# Shaping a helical minibinder to a streptococcal carbohydrate-binding domain

The binder covers a surface of strands and loops on a carbohydrate-binding module family 20 domain-containing protein from Streptococcus. Aromatic and aliphatic side chains lie there among charged groups and exposed backbone. All structures and outcomes here are computed, so any gain or loss in binding is a prediction rather than a measurement.

Target sequence: MGDIDPSIGSVGNEIAITGEGFGNKEGQVKFGDTNAKVLSWSDTLIKVLIPEVAAGKYAIHVSNLRGEKGTYSDFEVLTGKQIPVRLIADNAQTLPGENLYVVGNVSELGNWDANKAIGPMFNATASIAQYPSWFYDINLPKNKNIEYKFIKKNKDGQIIWESGENHKITSSEEAQNKRASWQN

Starting binder, a 67-residue miniprotein with four helices: SDEEINKEFNAIGLSEFAQALIESNSDEELAEFNEIYARLSGDQSASIESRAEMKLLFRRFVKEQAQ

Computed backbone of the complex, before any changes:
């Protein structure tokens, strides 16, 4: 058994389940006792919608047609609707082994707990140098004033907060991009 | 284990993974990385699937290097 991404989200949002041995024929995914709608199913990747269940913590149960089962614990279902937001960080230079993360004042951004920061954000130099800009796509509450900061985490687990004021986004009802620069 | 590999992916991120592909001369996997990255950096609607595909590529690479 592998991973669930994201591990927190609102009813009707998509999540991905990775692993191996799911089989190539659609089986079943449950949040607690409630079936989730399967969007796609392969031996290694399953996509589902979070079903209409009450907000709270759930185990996710995956079973294939051969009766093989897996369980993922601690998925958090949130109340309220979300919109997709592309967060973009500019001018965020890192040392080897450092990656950029986001933390902010909503559960989706870890409620200011750096150990729950979202990331690593994406920046790759193999094909096109987009460094020192980074991005991450995340569903955030709609119609809300959200504050966030970027942090760096290095290979030793050390956390470096950007300086300055919190970045702010006022989420709307539709998908948004938000750019902000790392503050030295 | 898969859990250990997932933790390693989250710790190193995409920049270090791309560098590892280059250093190991994994040209086909680097090409796959670049295709997934193009989708990931494009339309937001593909981001959940593209992140998952990148994690699966990383797990495949790690298992191949252990052979």
């Amino acid at each position: 058994m592998g991973d669930i991404d994201p591990s927190i989200g609102s009813v009707g949002n998509e999540i991905a389940i990775t692993g191996e041995g799911f089989g190539n024929k659609e089986g079943q995914v449950k949040f607690g006792d409630t079936n989730a709608k399967v969007l796609s199913w392969s031996d290694t990747l399953i996509k589902v919608l979070i079903p209409e269940v009450a907000a709270g913590k759930y185990a996710i149960h995956v079973s294939n047609l051969r009766g093989e089962k897996g369980t993922y614990s601690d998925f958090e279902v949130l109340t309220g609707k979300q919109i997709p937001v592309r967060l973009i960080a500019d001018n965020a230079q890192t040392l080897p082994g450092e990656n950029l993360y986001v933390v902010g004042n909503v559960s989706e951004l870890g409620n200011w707990d750096a150990n729950k920061a979202i990331g690593p954000m994406f920046n790759a130099t193999a094909s096109i140098a987009q460094y020192p800009s980074w991005f991450y796509d995340i569903n955030l509450p709609k119609n809300k004033n959200i504050e966030y900061k970027f942090i760096k985490k290095n290979k030793d687990g050390q956390i470096i907060w950007e300086s300055g004021e919190n970045h702010k986004i006022t989420s709307s009802e539709e998908a948004q991009n938000k750019r902000a620069s790392w503050q030295n | 284990s898969d859990e250990e590999i997932n933790k390693e992916f989250n710790a190193i991120g995409l920049s270090e993974f791309a560098q590892a592909l280059i250093e190991s001369n994994s040209d086909e996997e680097l090409a796959e990385f670049n295709e997934i990255y193009a989708r990931l950096s494009g339309d937001q609607s593909a981001s959940i699937e593209s992140r998952a595909e990148m994690k699966l590529l990383f797990r495949r690479f790690v298992k191949e290097q252990a052979q």

In the starting model, binder helices 1 and 2 meet the target around Asn99, Phe122 and Asn123. Helix 3 lies against target Ala124, Phe135 and Arg86, and the following loop reaches target Asp137. Helix 4 crosses the strands bearing target Ala16 and Leu45 and forms salt bridges along the way.

Each trial alters the binder and is compared with the baseline, the best design up to that point.

## The flanks of the interface

Trial 1 makes p.Ser47Arg + p.Lys63Tyr, and the modelled interface deteriorates sharply. In the baseline, binder Ser47 sits against target Asp137, while binder Lys63, farther along helix 4, forms a salt bridge with target Glu20. The variant cannot be placed reliably, so its contacts are unknown. Tyrosine cannot supply the charge for that bridge, and arginine may be too large for the serine's place, but either change could be responsible.

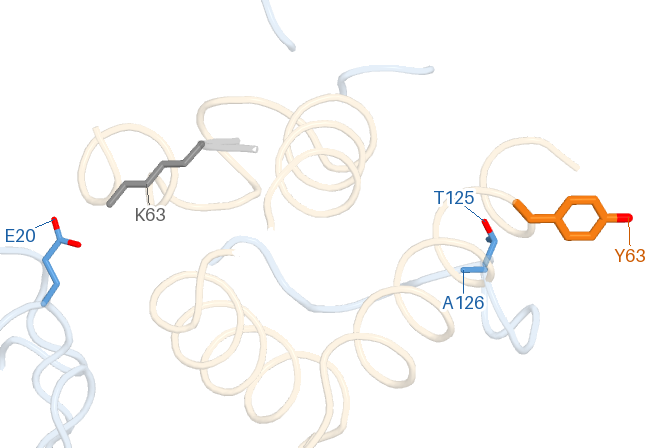
The p.Lys63Tyr change is overlaid on the earlier pose with target Glu20, Thr125 and Ala126, showing the old side chain in gray, the new one in orange and target residues in blue. Each close-up shows one of several predicted models, with close polar atoms joined by dashes; only those that persist from model to model count as bonds in the text.

In trial 2, p.Asn6His + p.Leu30Phe is strongly disfavored by the calculation. Binder Asn6, in helix 1, hydrogen-bonds to the backbone of target Gly2, whereas binder Leu30, in helix 3, has no lasting contact with the target. Again no dependable binding geometry emerges. Histidine may fail to reproduce the hydrogen bond, or phenylalanine may disturb the packing of the binder's helices.

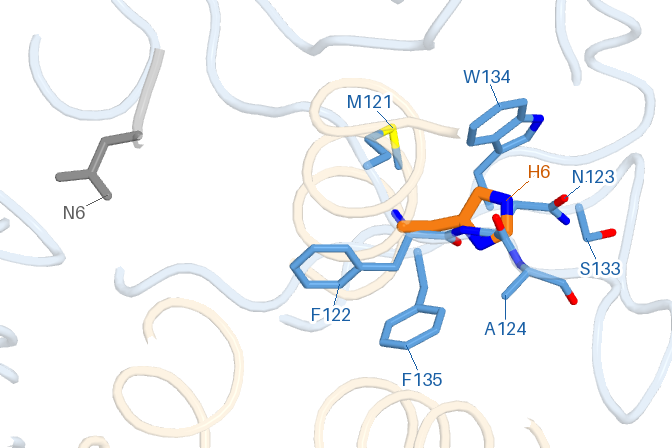
The p.Asn6His variant is superimposed on the earlier pose, with target Phe122, Asn123, Trp134 and Phe135 among the residues drawn.

Trial 3, p.Leu21Ile alone, is far inferior by the score. Binder Leu21 lies in helix 2 without any persistent target contact, yet the variant has no trustworthy position on the target. The contacts do not explain this. Isoleucine branches next to the backbone and suits helices less well than leucine, so an effect on the binder's own fold is plausible.

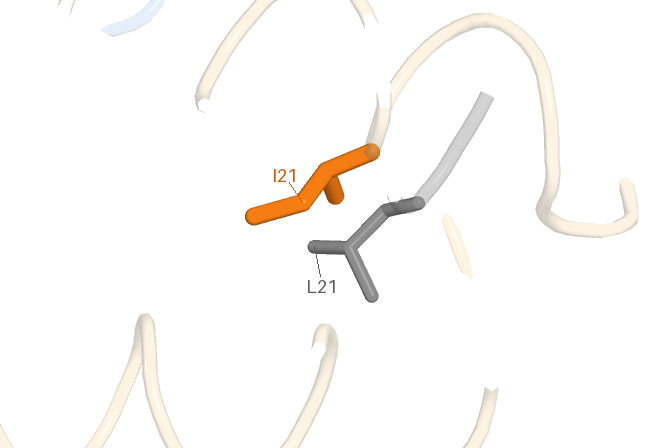
The p.Leu21Ile change is shown with no target residue near enough to draw.

With p.Ala11Arg in trial 4, the modelled interface improves. Binder Ala11, in helix 1, hydrogen-bonds through its backbone to target Asn99. Arginine keeps that bond and also rests against target Lys155. Both side chains are positive, so the benefit probably comes from contact along their long hydrocarbon stems, which alanine is too short to provide. The baseline now carries Arg11.

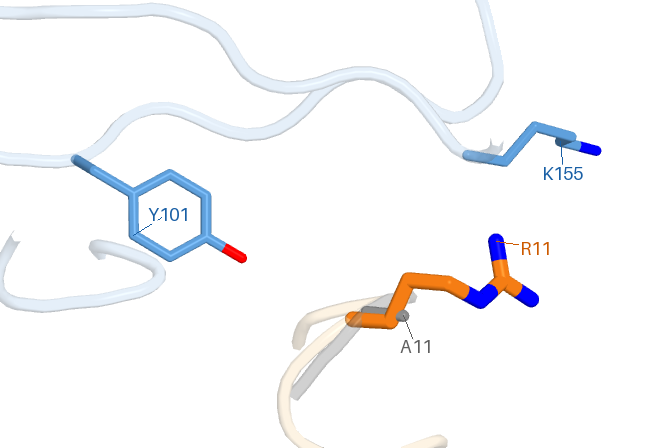
The p.Ala11Arg change appears with target Tyr101 and Lys155.

Trial 5 introduces p.Arg59Tyr, which the calculation disfavors heavily. Binder Arg59, in helix 4, only brushes target Gly2, Thr18, Gly19 and Glu20. Tyrosine holds no consistent contact there, and a new hydrogen bond from binder Arg51 to target Tyr136 does not compensate. Such light contacts hardly account for so large a loss, although a positive charge near acidic Glu20 may matter even without a close pairing.

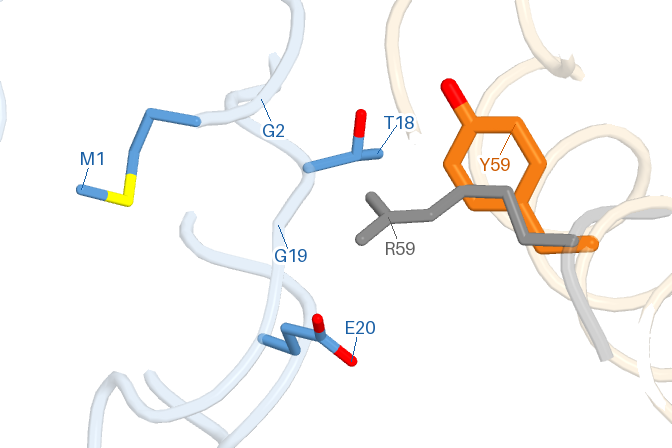
The p.Arg59Tyr change is drawn beside target Gly2, Thr18, Gly19 and Glu20.

## The Asp137 edge and the target's loops

The pair in trial 6, p.Asn34Leu + p.Gln44Glu, is inferior by the score. Binder Gln44, in the loop before helix 4, lies against target Arg86 and Asp137 and hydrogen-bonds to target Asn177. Glutamate still touches Arg86 but loses the hydrogen bond and brings a negative charge close to Asp137. Repulsion is a reasonable explanation, though the helix 3 change may contribute: binder Asn34 grazes target Ser127, and leucine gives up that contact. Elsewhere, binder Asp2 settles against target Met1.

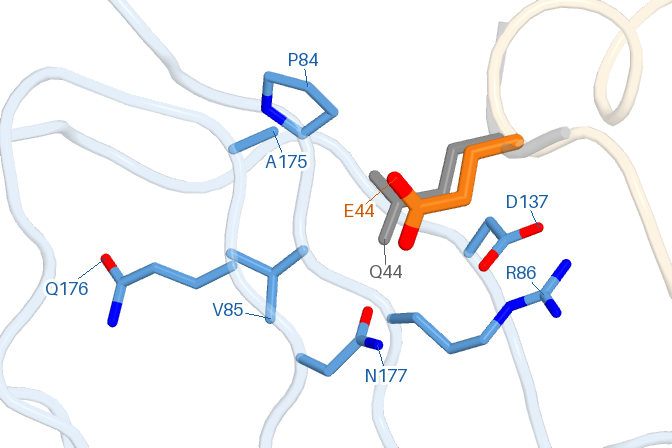
The p.Gln44Glu change is shown with target Arg86, Asp137, Gln176 and Asn177.

Under p.Gly13Tyr + p.Arg59Lys, trial 7, the modelled interface deteriorates severely. Binder Gly13 occupies the loop between helices 1 and 2, just touching target Asn99 and Pro120, and binder Arg59 sits lightly by target Glu20. The variant's placement is too uncertain to read contacts from. Tyrosine may crowd the loop or prevent a backbone shape that glycine permits. Lysine preserves the charge at position 59 but shortens its reach, so it cannot be assumed harmless.

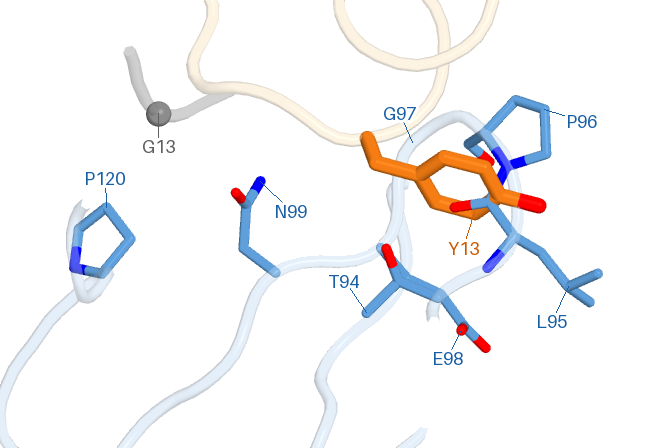
The p.Gly13Tyr variant is laid over the earlier pose, with target Gly97, Glu98, Asn99 and Pro120.

Trial 8 combines p.Tyr37Phe + p.Leu56Met and is much inferior by the score. In this baseline, binder Tyr37 in helix 3 hydrogen-bonds to the backbone of target Ala124 and nestles against target Ala124, Ile128 and Phe135. Binder Leu56, in helix 4, covers target Thr18 and Thr44. No convincing arrangement is found for the variant. Phenylalanine removes the tyrosine's hydroxyl, and methionine replaces a compact side chain with a more flexible one. Either could loosen the fit.

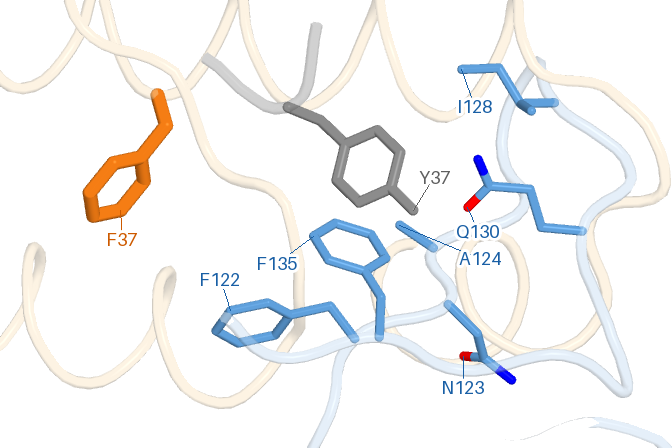
The p.Tyr37Phe change is superimposed on the earlier pose among target Phe122, Ala124, Ile128, Gln130 and Phe135.

## Along helices 2, 3 and 4

The calculation favors trial 9, p.Glu29Met + p.Ile48Val + p.Lys55Arg. In helix 4, binder Ile48 lies on target Pro6, Ile15 and Ala16, while the smaller valine lies on target Glu14, Ile15 and Ala16. Binder Lys55 forms salt bridges with target Asp3 and Asp5, whereas arginine pairs with Asp3 and also packs against it. Binder position 29, in helix 3, stays clear of the target with either residue. A snugger seat for helix 4 may explain the gain, but no single change can be credited. All three enter the baseline.

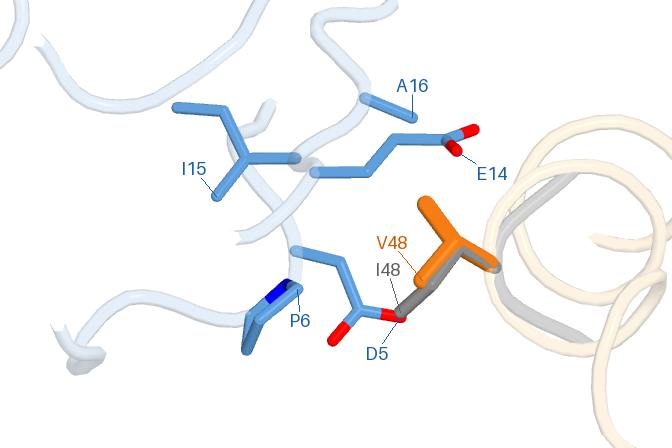
The p.Ile48Val change is seen with target Pro6, Glu14, Ile15 and Ala16.

Trial 10 tests p.Ser15Met + p.Ser41Ile, and the modelled interface deteriorates. Binder Ser15, in helix 2, hydrogen-bonds to the backbone of target Asn123. Methionine trades that bond for packing against target Asn123, Tyr131 and Trp134. At binder position 41 in helix 3, isoleucine keeps serine's backbone hydrogen bond to target Arg86 and its contact with target Phe135. Nearby, binder Gly42 and Gln44 let go of Arg86, and Gln44 loses its bond to target Asn177, although binder Arg51 gains one to target Tyr136. The lost serine bond at position 15 or the extra bulk at position 41 may outweigh the added packing.

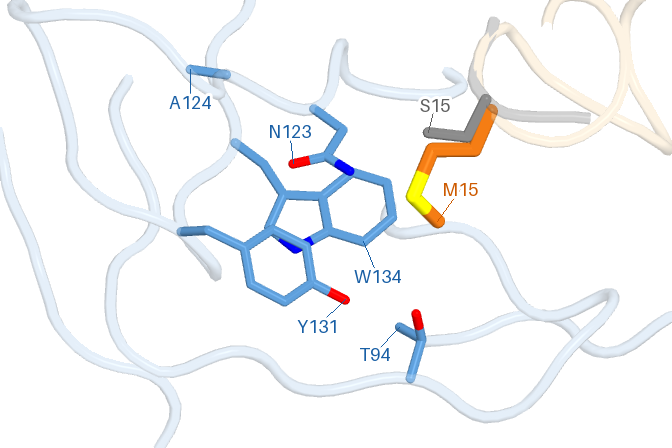
The p.Ser15Met change is drawn with target Asn123, Tyr131 and Trp134.

Trial 11, p.Phe33Tyr + p.Gln44Tyr + p.Arg59Thr, is disfavored by the calculation. Binder Phe33 in helix 3 rests on target Ala124 and Thr125, but tyrosine only skims Ala124. At binder position 44, tyrosine keeps the contact with target Asp137 and exchanges target Arg86 and the Asn177 hydrogen bond for target Pro84 and Ala175. Binder Arg59 forms a salt bridge with target Glu20 in this baseline, and threonine loses it. Binder Ile22 also gains contact with target Ala126, while binder Ala52 leaves target Leu45. Each change sacrifices an interaction, so the cost may be shared.

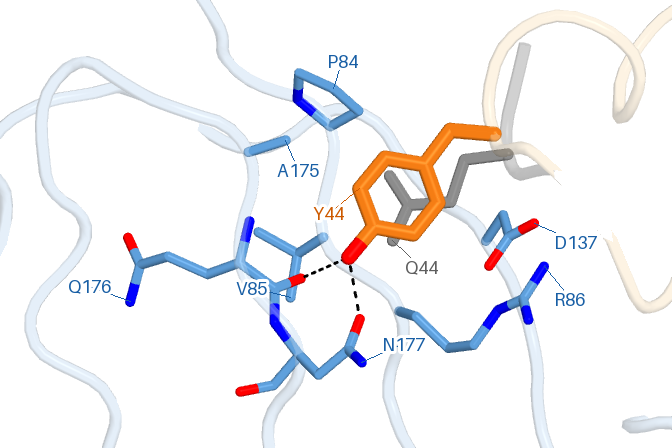
The p.Gln44Tyr change appears among target Pro84, Arg86, Asp137, Ala175 and Asn177.

With p.Asp27Pro in trial 12, the modelled interface is essentially unchanged. Neither residue engages the target from this position near the start of binder helix 3. Proline is often tolerated in the first turn of a helix, where its missing backbone hydrogen matters little, which may be why it costs nothing evident here. The baseline keeps Asp27.

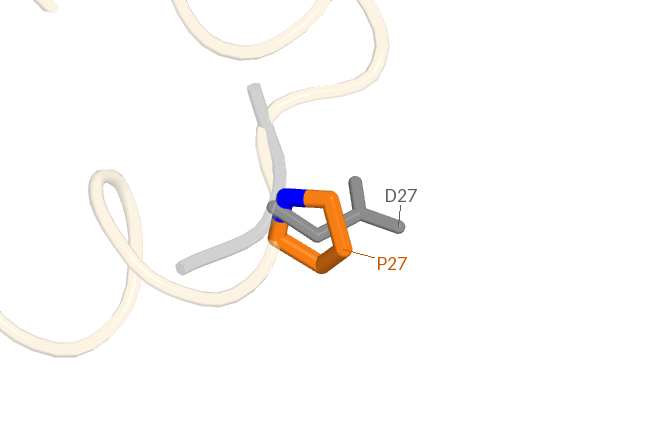
The p.Asp27Pro change is shown without target residues, since none lies close by.

In trial 13, p.Ser41Ala + p.Phe58Tyr is superior by the score. Binder Ala41 retains the backbone hydrogen bond to target Arg86 and the packing on target Phe135, so neither needs serine's hydroxyl. Binder position 58, in helix 4, makes no regular target contact before or after. Binder Leu56 gains contact with target Leu45, but binder Tyr37 loses a hydrogen bond to target Gln130, and binder Gly42 and Gln44 release Arg86.

These shifts do not clearly explain the gain. Alanine may help by being small, nonpolar and well suited to a helix, though its effect is not separated from that of Tyr58. The Arg86 contacts lost here also disappear in trial 10, so their loss alone is unlikely to explain that result. Both changes are carried forward.

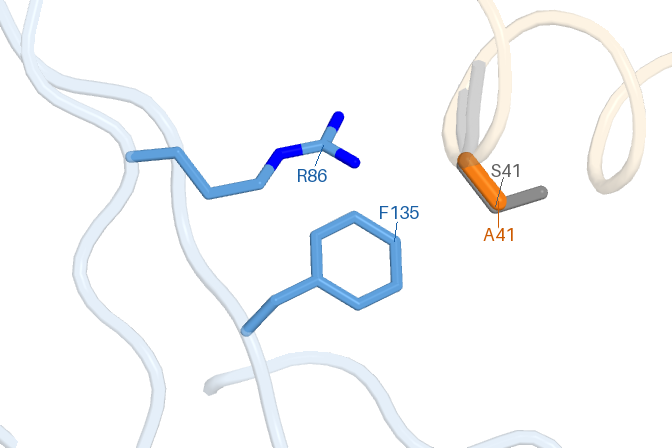
The p.Ser41Ala change is drawn with target Arg86 and Phe135.

## The patch around Ala124 and Phe135

Trial 14 makes p.Tyr37Leu + p.Ser50Ala and is inferior by the score. Binder Tyr37 hydrogen-bonds to the backbone of target Ala124 and packs against that residue and target Phe135, whereas leucine merely grazes target Asn123. Binder position 50, in helix 4, has no sustained target contact as serine or alanine. The losses spread: binder Ser15 drops its bond to Asn123, binder Phe33 leaves Ala124, and binder Val48 leaves target Glu14. Hydrogen bonds gained from binder Gly42 to target Arg86 and from binder Arg51 to target Tyr136 do not make up the difference.

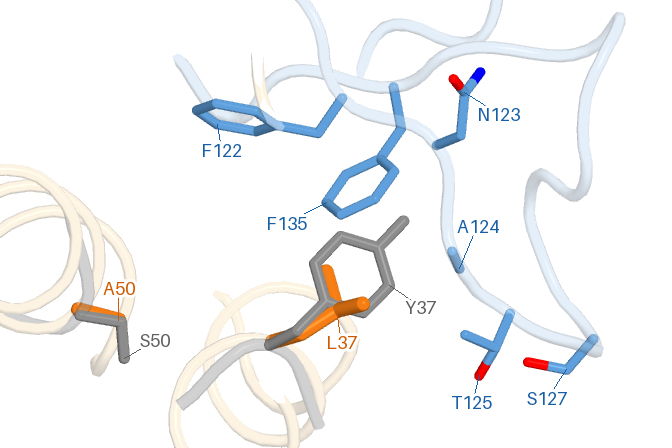
The p.Tyr37Leu + p.Ser50Ala variant is shown with target Phe122, Asn123, Ala124 and Phe135.

With p.Tyr37Leu alone in trial 15, the modelled interface deteriorates greatly. Leucine only brushes target Asn123 and Thr125, and binder Ser15 and Phe33 again lose their holds on target Asn123 and Ala124. New hydrogen bonds from binder Arg11 to the backbone of target Lys155 and from binder Arg51 to target Tyr136 are not enough. Since this change stands alone, the loss belongs to position 37, where tyrosine's ring and hydroxyl appear to anchor the neighboring contacts as well. The comparison with trial 14 suggests that binder Ala50 softens the loss, for reasons the contacts leave unclear.

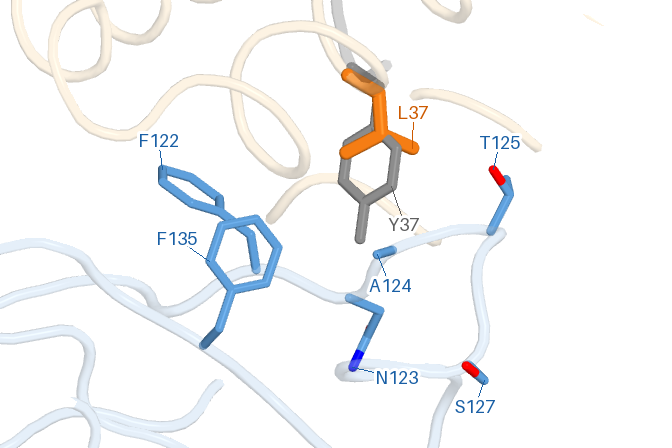
The single p.Tyr37Leu change is drawn with target Asn123, Ala124, Thr125 and Phe135.

## The design and its target surface

The best design overall comes from trial 13 and carries p.Ala11Arg + p.Glu29Met + p.Ser41Ala + p.Ile48Val + p.Lys55Arg + p.Phe58Tyr. It is far superior to the starting binder by the score, and its interface is predicted with confidence.

Final sequence: SDEEINKEFNRIGLSEFAQALIESNSDEMLAEFNEIYARLAGDQSASVESRAEMRLLYRRFVKEQAQ

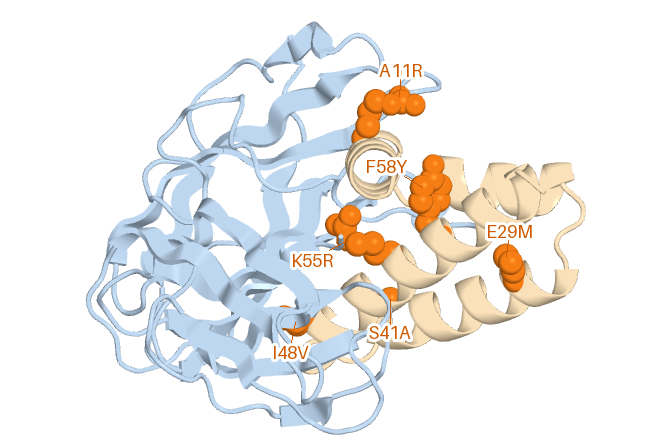
The whole final complex shows the target in pale blue and the binder in pale orange, with side chains that differ from the start as orange spheres.

The predictions favor a binder that covers target Phe122, Ala124 and Phe135 with nonpolar side chains, supplied here by binder Leu14, Phe33, Tyr37, Leu40 and Ala41. Tyrosine at binder position 37 has particularly direct support, offering both a ring and a hydrogen bond to the target backbone. Around this patch, binder Ser15 bonds to the backbone of target Asn123, and the binder backbone bonds to target Asn99 from positions 11 and 12 and to target Arg86 from positions 40 and 41. Arginine is favored over alanine at binder position 11, where it reaches target Lys155.

Along helix 4, the favored design sets compact nonpolar residues, binder Val48, Ala52 and Leu56, against the target surface around Ala16, Thr18 and Leu45. Its charges complement the target's: binder Arg51 meets Asp5, Arg55 meets Asp3, Arg59 and Lys63 meet Glu20, and Glu49 meets Lys47. Binder Gln44 and Ser47 provide neutral polar side chains beside target Asp137.

The calculations argue most clearly against leucine at binder position 37, tyrosine at 59 and isoleucine at 21, the last showing that a residue need not touch the target to matter. With less certainty, because these changes come in combinations, they also discourage a negative charge at binder position 44, added bulk at 13, 15, 41 or 47, and removal of the positive charge at 63.